# Design review: a nanobody against the Thermus thermophilus DNA polymerase I exonuclease domain

The target is the 5'-3' exonuclease domain of thermostable DNA polymerase I from Thermus thermophilus.

Target sequence: RPEQWVDYRALAGDPSDNIPGVKGIGEKTAQRLIREWGSLENLFQHLDQVKPSLREKLQAGMEALALSRKLSQVHTDLPLEVDFG

Starting nanobody, numbered sequentially along the chain: EVQLVESGGRLVRTGGSLRLSCAASGSISSILYMGWFRQAPGKEREVVALIVGESGSPWHADFVKGRFTISRDNAKNTVYLQMNSLKPEDTAVYYCAALDSYTMDLYWGQGTQVTVSS

Predicted starting complex, target first:
Amino acid sequence: RPEQWVDYRALAGDPSDNIPGVKGIGEKTAQRLIREWGSLENLFQHLDQVKPSLREKLQAGMEALALSRKLSQVHTDLPLEVDFG
Amino acid sequence: EVQLVESGGRLVRTGGSLRLSCAASGSISSILYMGWFRQAPGKEREVVALIVGESGSPWHADFVKGRFTISRDNAKNTVYLQMNSLKPEDTAVYYCAALDSYTMDLYWGQGTQVTVSS
Repeated sequence: RPEQWVDYRALAGDPSDNIPGVKGIGEKTAQRLIREWGSLENLFQHLDQVKPSLREKLQAGMEALALSRKLSQVHTDLPLEVDFG
Repeated sequence: EVQLVESGGRLVRTGGSLRLSCAASGSISSILYMGWFRQAPGKEREVVALIVGESGSPWHADFVKGRFTISRDNAKNTVYLQMNSLKPEDTAVYYCAALDSYTMDLYWGQGTQVTVSS
């Protein structure tokens, strides 16, 4: 889904579109987070249920995440189909 | 639009305490988090503490744990940062920030200067 793709790229980053992503969060982890929680909005409403080490990365990277999400929306290319569940 | 107004920054001595306030107004119904960031001269802005979600769960960066405490007064839409055991390296401009969950826009206050003298 386009909105889940935007959130995924905001977490994982995309060097080809100069989207930095969140430090310490790669493609596998970003895909798992979006699959598990559906959206960044829902993810952040349930941060207390996220693994502590991953929660710390998300909290420390909140400014980068907000920027990356805006960049991901501007650079929206339709991806190959990604199943988030 | 969201407006954030910080107050409370001043000069304090090492070991001292200070309380910062940030009042939010405007279109605040969808704010996902509020919190404090800081930027020292020549350094990147870094997150200090956050209050996340409707429950107001606090989070603190490791470098301030045990010394700083974030809190929120939901009735006043105000977030506080109690800063204890201050060190010279805590000297920075402290920014209040809020993230809107609907737009994912990150709003910033004007900043308040905290200076810790040795």

Every structure and binding effect described here is computed rather than measured.

## CDR2 and CDR3 contacts

The first mutant is W59N+S101Y. Binder W59 lies against target Q59 and hydrogen-bonds to it, while binder S101 touches target E41. According to the structural model, the pair decreases binding. No reliable pose emerges, so contacts cannot explain the result, though losing the broad indole surface is a plausible cost.

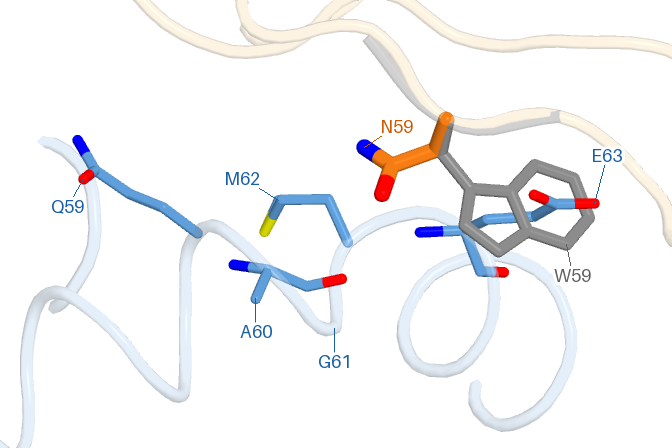
W59N near target Q59, A60 and M62, with the parent overlaid on the mutant's pose, the old side chain gray, the new one orange and target residues blue. The close-ups each come from a single predicted structure, whose polar contacts are dashed; the description keeps to bonds found in a majority of the models.

L50W+M104R replaces a leucine touching target Q59 and M62 and a methionine touching target L40 and R69. Predicted affinity is lower than for the parent, still the starting design. The pose is again uncertain. Tryptophan may crowd its site, or arginine may be repelled by target R69.

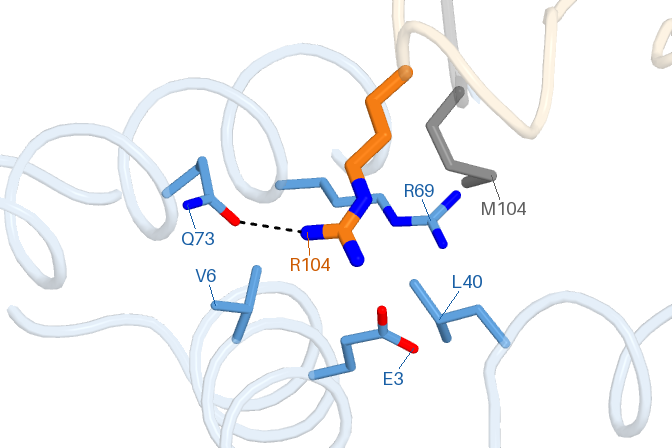
M104R near target L40, R69 and Q73.

I28V+Y102R changes CDR1 and CDR3 residues that have no stable target contact. With these replacements, the binder is predicted to bind more readily, and the mutant becomes the parent. V28 remains out of contact and R102 only grazes target E41. Binder L99 gains target M62 and binder M104 gains target F44, while binder S101 loosens from target E41 and binder D105 loses its salt bridge to target K70. Charge attraction or better hydrophobic packing could contribute, but neither replacement is tested alone.

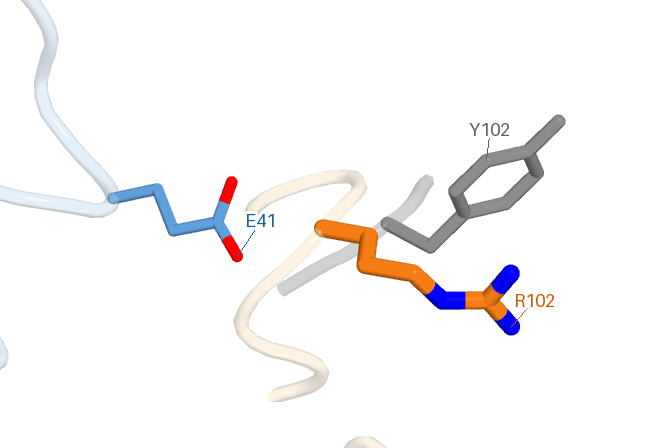
Y102R beside target E41.

## The hydrophobic patch around target F44 and its charged rim

In M104F+D105E, the outgoing methionine contacts target L40, F44, L65 and R69, and the aspartate brushes target K70. Introducing the pair leaves predicted affinity essentially unchanged, so the parent stays. F104 keeps those neighbours and adds target E41 and A66, while binder E105 forms a salt bridge with target K70. Such an ion pair may barely repay the cost of shedding water.

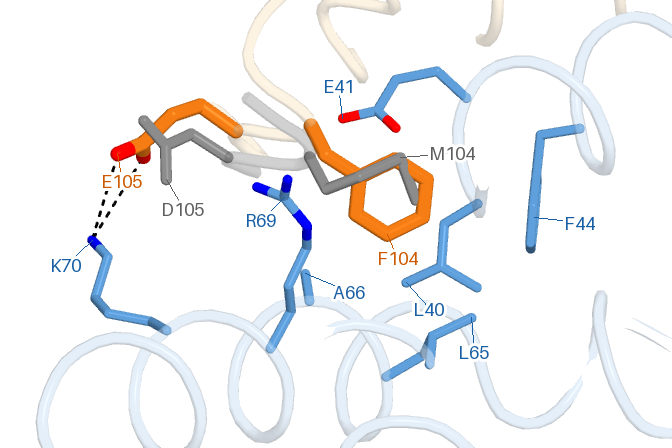
M104F+D105E with target L40, F44, L65, R69 and K70.

Y33I+T103W removes a tyrosine that hydrogen-bonds to the target F44 backbone and rests on target F44, L47 and M62, plus a threonine that skims target R69. Once both replacements are in, expected affinity is about the same, and neither is kept. I33 retains target F44 and M62, and the backbone of binder W103 hydrogen-bonds to target R69. Binder F37 and V52 reach target M62 and L47 respectively, perhaps compensating for the missing ring.

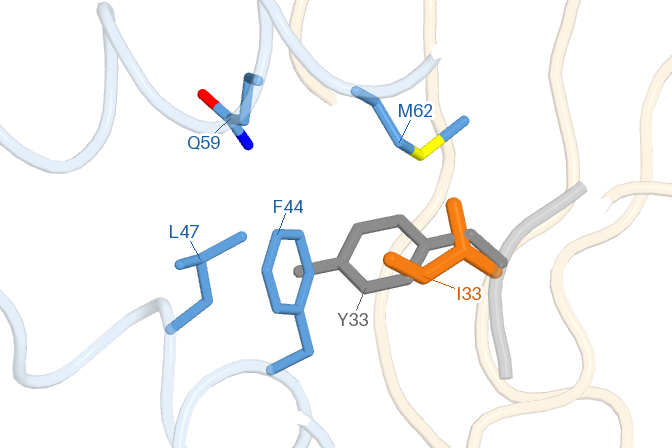
Y33I among target F44, L47, Q59 and M62.

L32Q+W59R alters a leucine touching target Q45 and the tryptophan, which now covers target E56, Q59 and A60 and hydrogen-bonds to the first two. This mutant is predicted to bind worse. Q32 hardly reaches target Q45. Binder R59 turns to form a salt bridge with target D48, but sits close to the positive target R55. That repulsion and the lost packing probably outweigh the new ion pair.

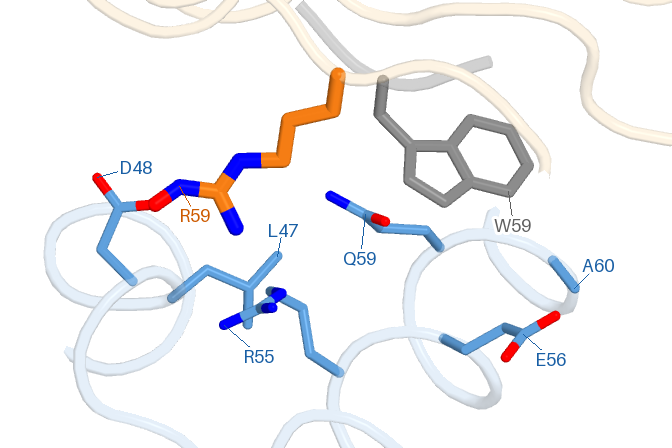
W59R with target D48, R55, E56 and Q59.

Y33I+D105E revisits the tyrosine on target F44, L47 and M62 and the aspartate near target K70. In the structural model, binding is largely unaffected, and the parent stands. I33 again contacts target F44 and M62, and binder E105 pairs with target K70. A smaller hydrophobic side chain appears adequate at binder position 33.

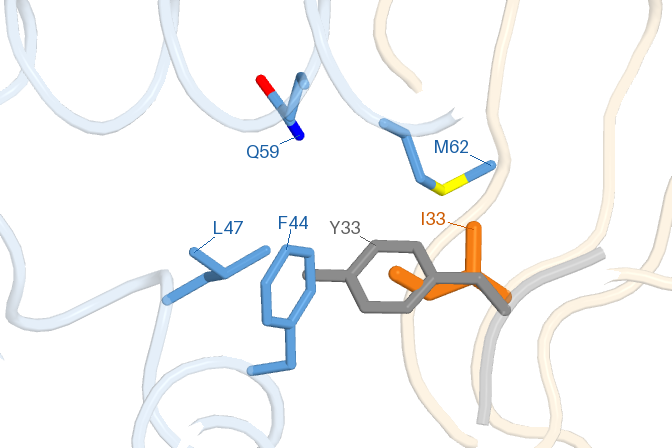
Y33I with target F44, L47, Q59 and M62.

## CDR3 between target E41 and R69

S101R+M104W enlarges a serine at the edge of target E41 and the methionine on target L40, F44, L65 and R69. Computed affinity is similar to the parent's, and the pair is set aside. R101 makes a salt bridge with target E41, while binder W104 gives up target F44 for M62 and A66. The larger ring seems to redistribute packing without improving it.

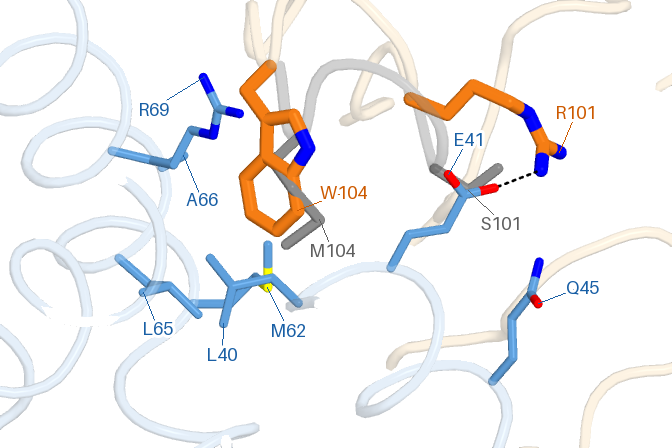
S101R+M104W with target L40, E41, M62, A66 and R69.

R102K+M104V changes the arginine that grazes target E41 and the same methionine. The binder is now expected to bind less readily. K102 stays just as marginal, while V104 keeps target L40 and R69 but loses target F44 and L65. Valine may be too short to span the patch, although lysine could share the blame.

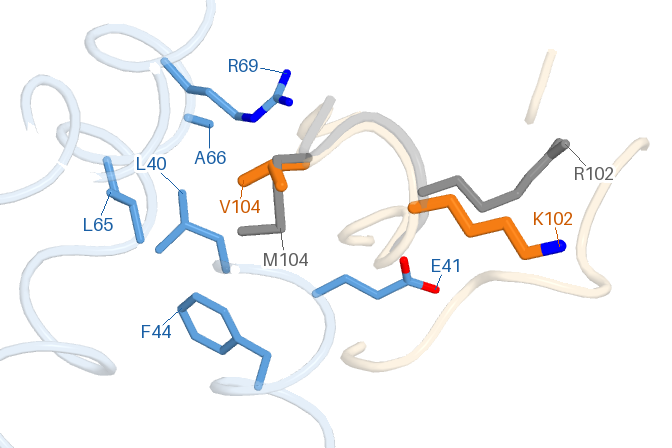
R102K+M104V with target L40, E41, F44, L65 and R69.

W59Y+M104V combines that methionine replacement with a change to the tryptophan on target E56, Q59 and A60. Introducing both leaves modelled affinity about level, and the parent is retained. Y59 touches only target Q59. V104 loses the same contacts as before, but binder T103 gains a backbone hydrogen bond to target R69, which may compensate. Valine is therefore not always costly, and an aromatic ring may supply most of what binder position 59 needs.

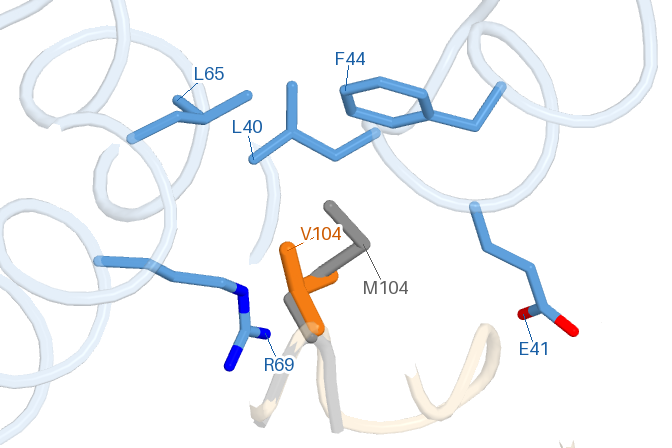
M104V with target L40, F44, L65 and R69.

## CDR1 and CDR2 around target F44, Q45 and Q59

Y33I+G53I replaces the tyrosine on target F44, L47 and M62 and a glycine with no lasting contact. With both in the sequence, predicted affinity is higher, and this becomes the parent. I33 sits on target F44 and M62, while binder I53 makes no stable contact. Binder E54 gains a hydrogen bond to target Q45, and binder L32 and S101 meet target E41. Since earlier Y33I mutants are neutral, G53I may help by restricting the CDR2 backbone, though it is never tested alone.

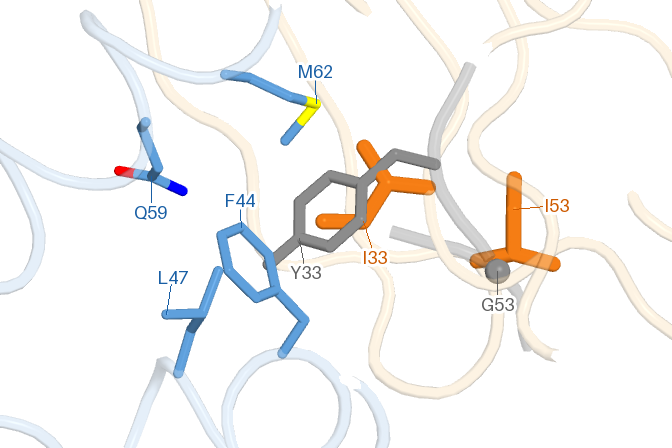
Y33I+G53I with target F44, L47, Q59 and M62.

I33Q+V52N puts amides in place of the isoleucine on target F44 and M62 and a valine that brushes target F44. This mutant is predicted to bind about as well as the parent, which stays. Q33 retains only target M62, and binder N52 remains peripheral. The contacts just gained with target E41 and Q45 disappear, perhaps offset by new hydrogen bonds from binder S55 and S57 to target D48.

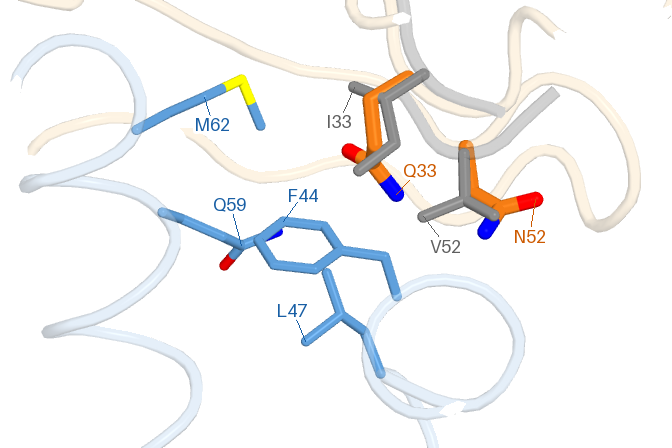
I33Q+V52N with target F44, L47, Q59 and M62.

I33Q+E54A changes the same isoleucine and the glutamate bonded to target Q45. According to the model, the pair decreases binding. Q33 touches target M62 and hydrogen-bonds to target Q59, but binder A54 has no stable partner, and binder T103 loses its backbone bond to target R69. These losses, with reduced packing on target E41, may explain the decline.

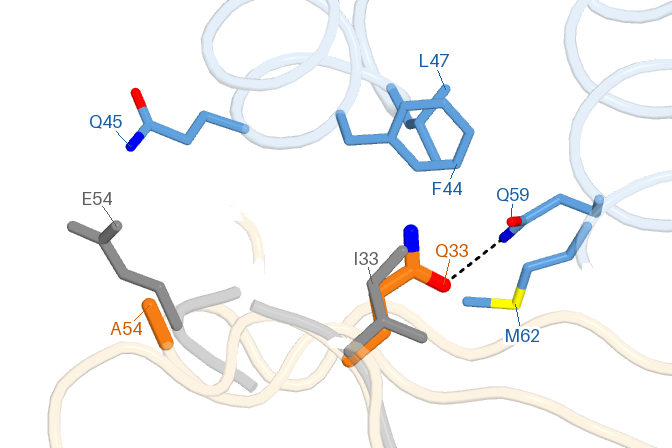
I33Q+E54A with target F44, Q45, Q59 and M62.

S30R+I33Q replaces a serine with no steady contact and, again, the isoleucine on target F44 and M62. Predicted affinity is far higher than the parent's, and both replacements are carried forward. R30 has no stable contact either, but Q33 now hydrogen-bonds to both the target F44 backbone and target Q59. Binder L32, V52 and W59 gain target F44, Q45 and R55 respectively. An amide can donate and accept hydrogen bonds, which suits this bridging role. Because the other I33Q mutants bring no gain, the effect seems to depend on context, with R30 possibly influencing loop shape or overall charge.

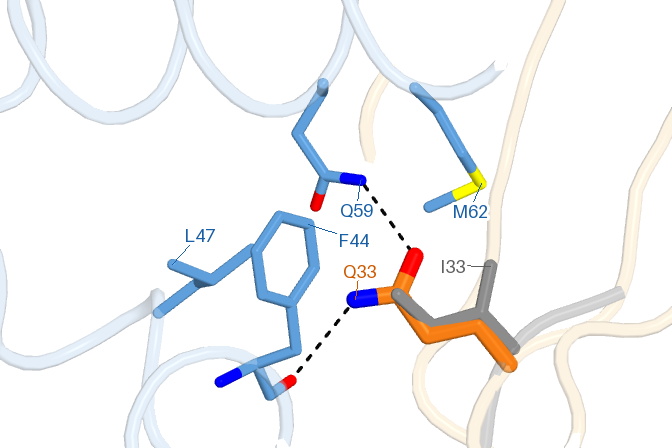
I33Q among target F44, L47, Q59 and M62.

## The target F44 patch and K70

Q33V+M104F replaces that bridging glutamine and the methionine, now on target L40, F44 and R69. The resulting binder is predicted to bind less readily. V33 touches target M62 but cannot make either hydrogen bond, while binder F104 adds target L65. The lost bonds are a likely cost, though phenylalanine may also contribute.

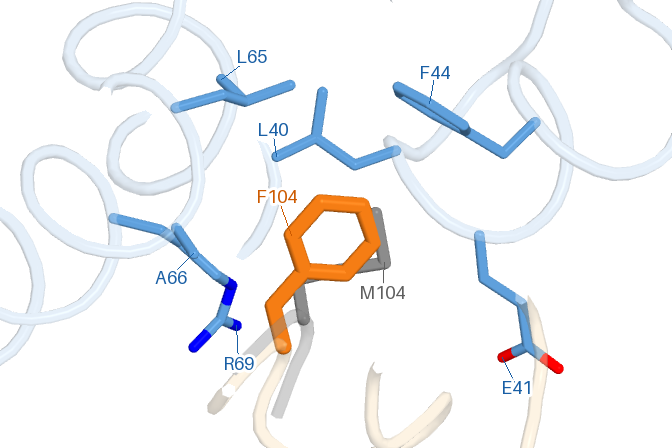
M104F with target L40, F44, L65 and R69.

M104F+D105E returns on the current parent, replacing the same methionine and an aspartate that now forms a salt bridge with target K70. Introducing the pair decreases predicted affinity. F104 again adds target L65, but binder E105 loses hold of target K70, and binder V52 and L99 lose target Q45 and F44 respectively. The pair is neutral on an earlier parent, suggesting that this pose accommodates the larger side chains less easily.

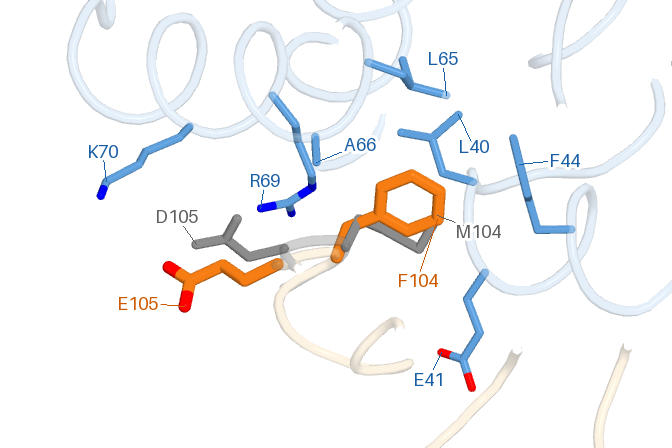
M104F+D105E with target L40, F44, L65, R69 and K70.

## The whole interface

The best design carries I28V+S30R+Y33Q+G53I+Y102R. Its interface is modelled with confidence, and its predicted binding is far better than the starting design's.

Final sequence: EVQLVESGGRLVRTGGSLRLSCAASGSVSRILQMGWFRQAPGKEREVVALIVIESGSPWHADFVKGRFTISRDNAKNTVYLQMNSLKPEDTAVYYCAALDSRTMDLYWGQGTQVTVSS

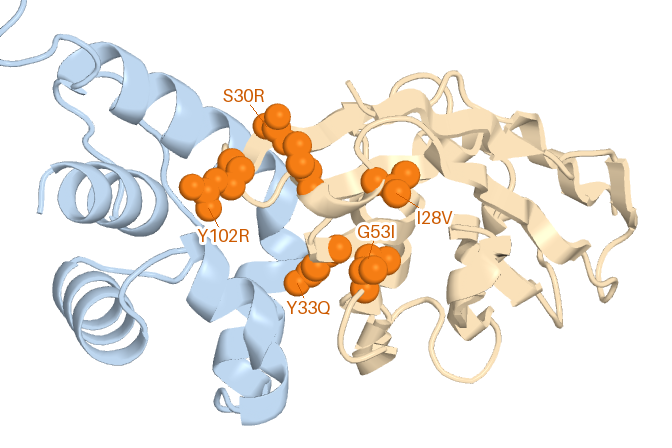
The final complex, with the target pale blue, the binder pale orange and side chains that differ from the start as orange spheres.

The predictions favor hydrophobic cover over target L40, F44 and M62, supplied by binder L32, L50, L99, M104 and L106. Flexible methionine suits binder position 104, where no mutant with a ring, valine or arginine improves on its parent. Binder position 59 appears to want an aromatic side chain against target Q59. Position 33 tolerates tyrosine or isoleucine, but the best design uses glutamine, together with R30, and bridges the target F44 backbone and target Q59.

Around this core, the models favor keeping binder E54 on target Q45 and binder D105 on target K70. The framework contacts of binder R45 and W108 with target E63 remain untested. Binder V28, R30, I53 and R102 make little or no contact, yet each arrives in an improving pair and is worth retaining. The predictions argue against placing positive side chains beside target R55 or R69, and against adding bulk or salt bridges merely to gain contacts.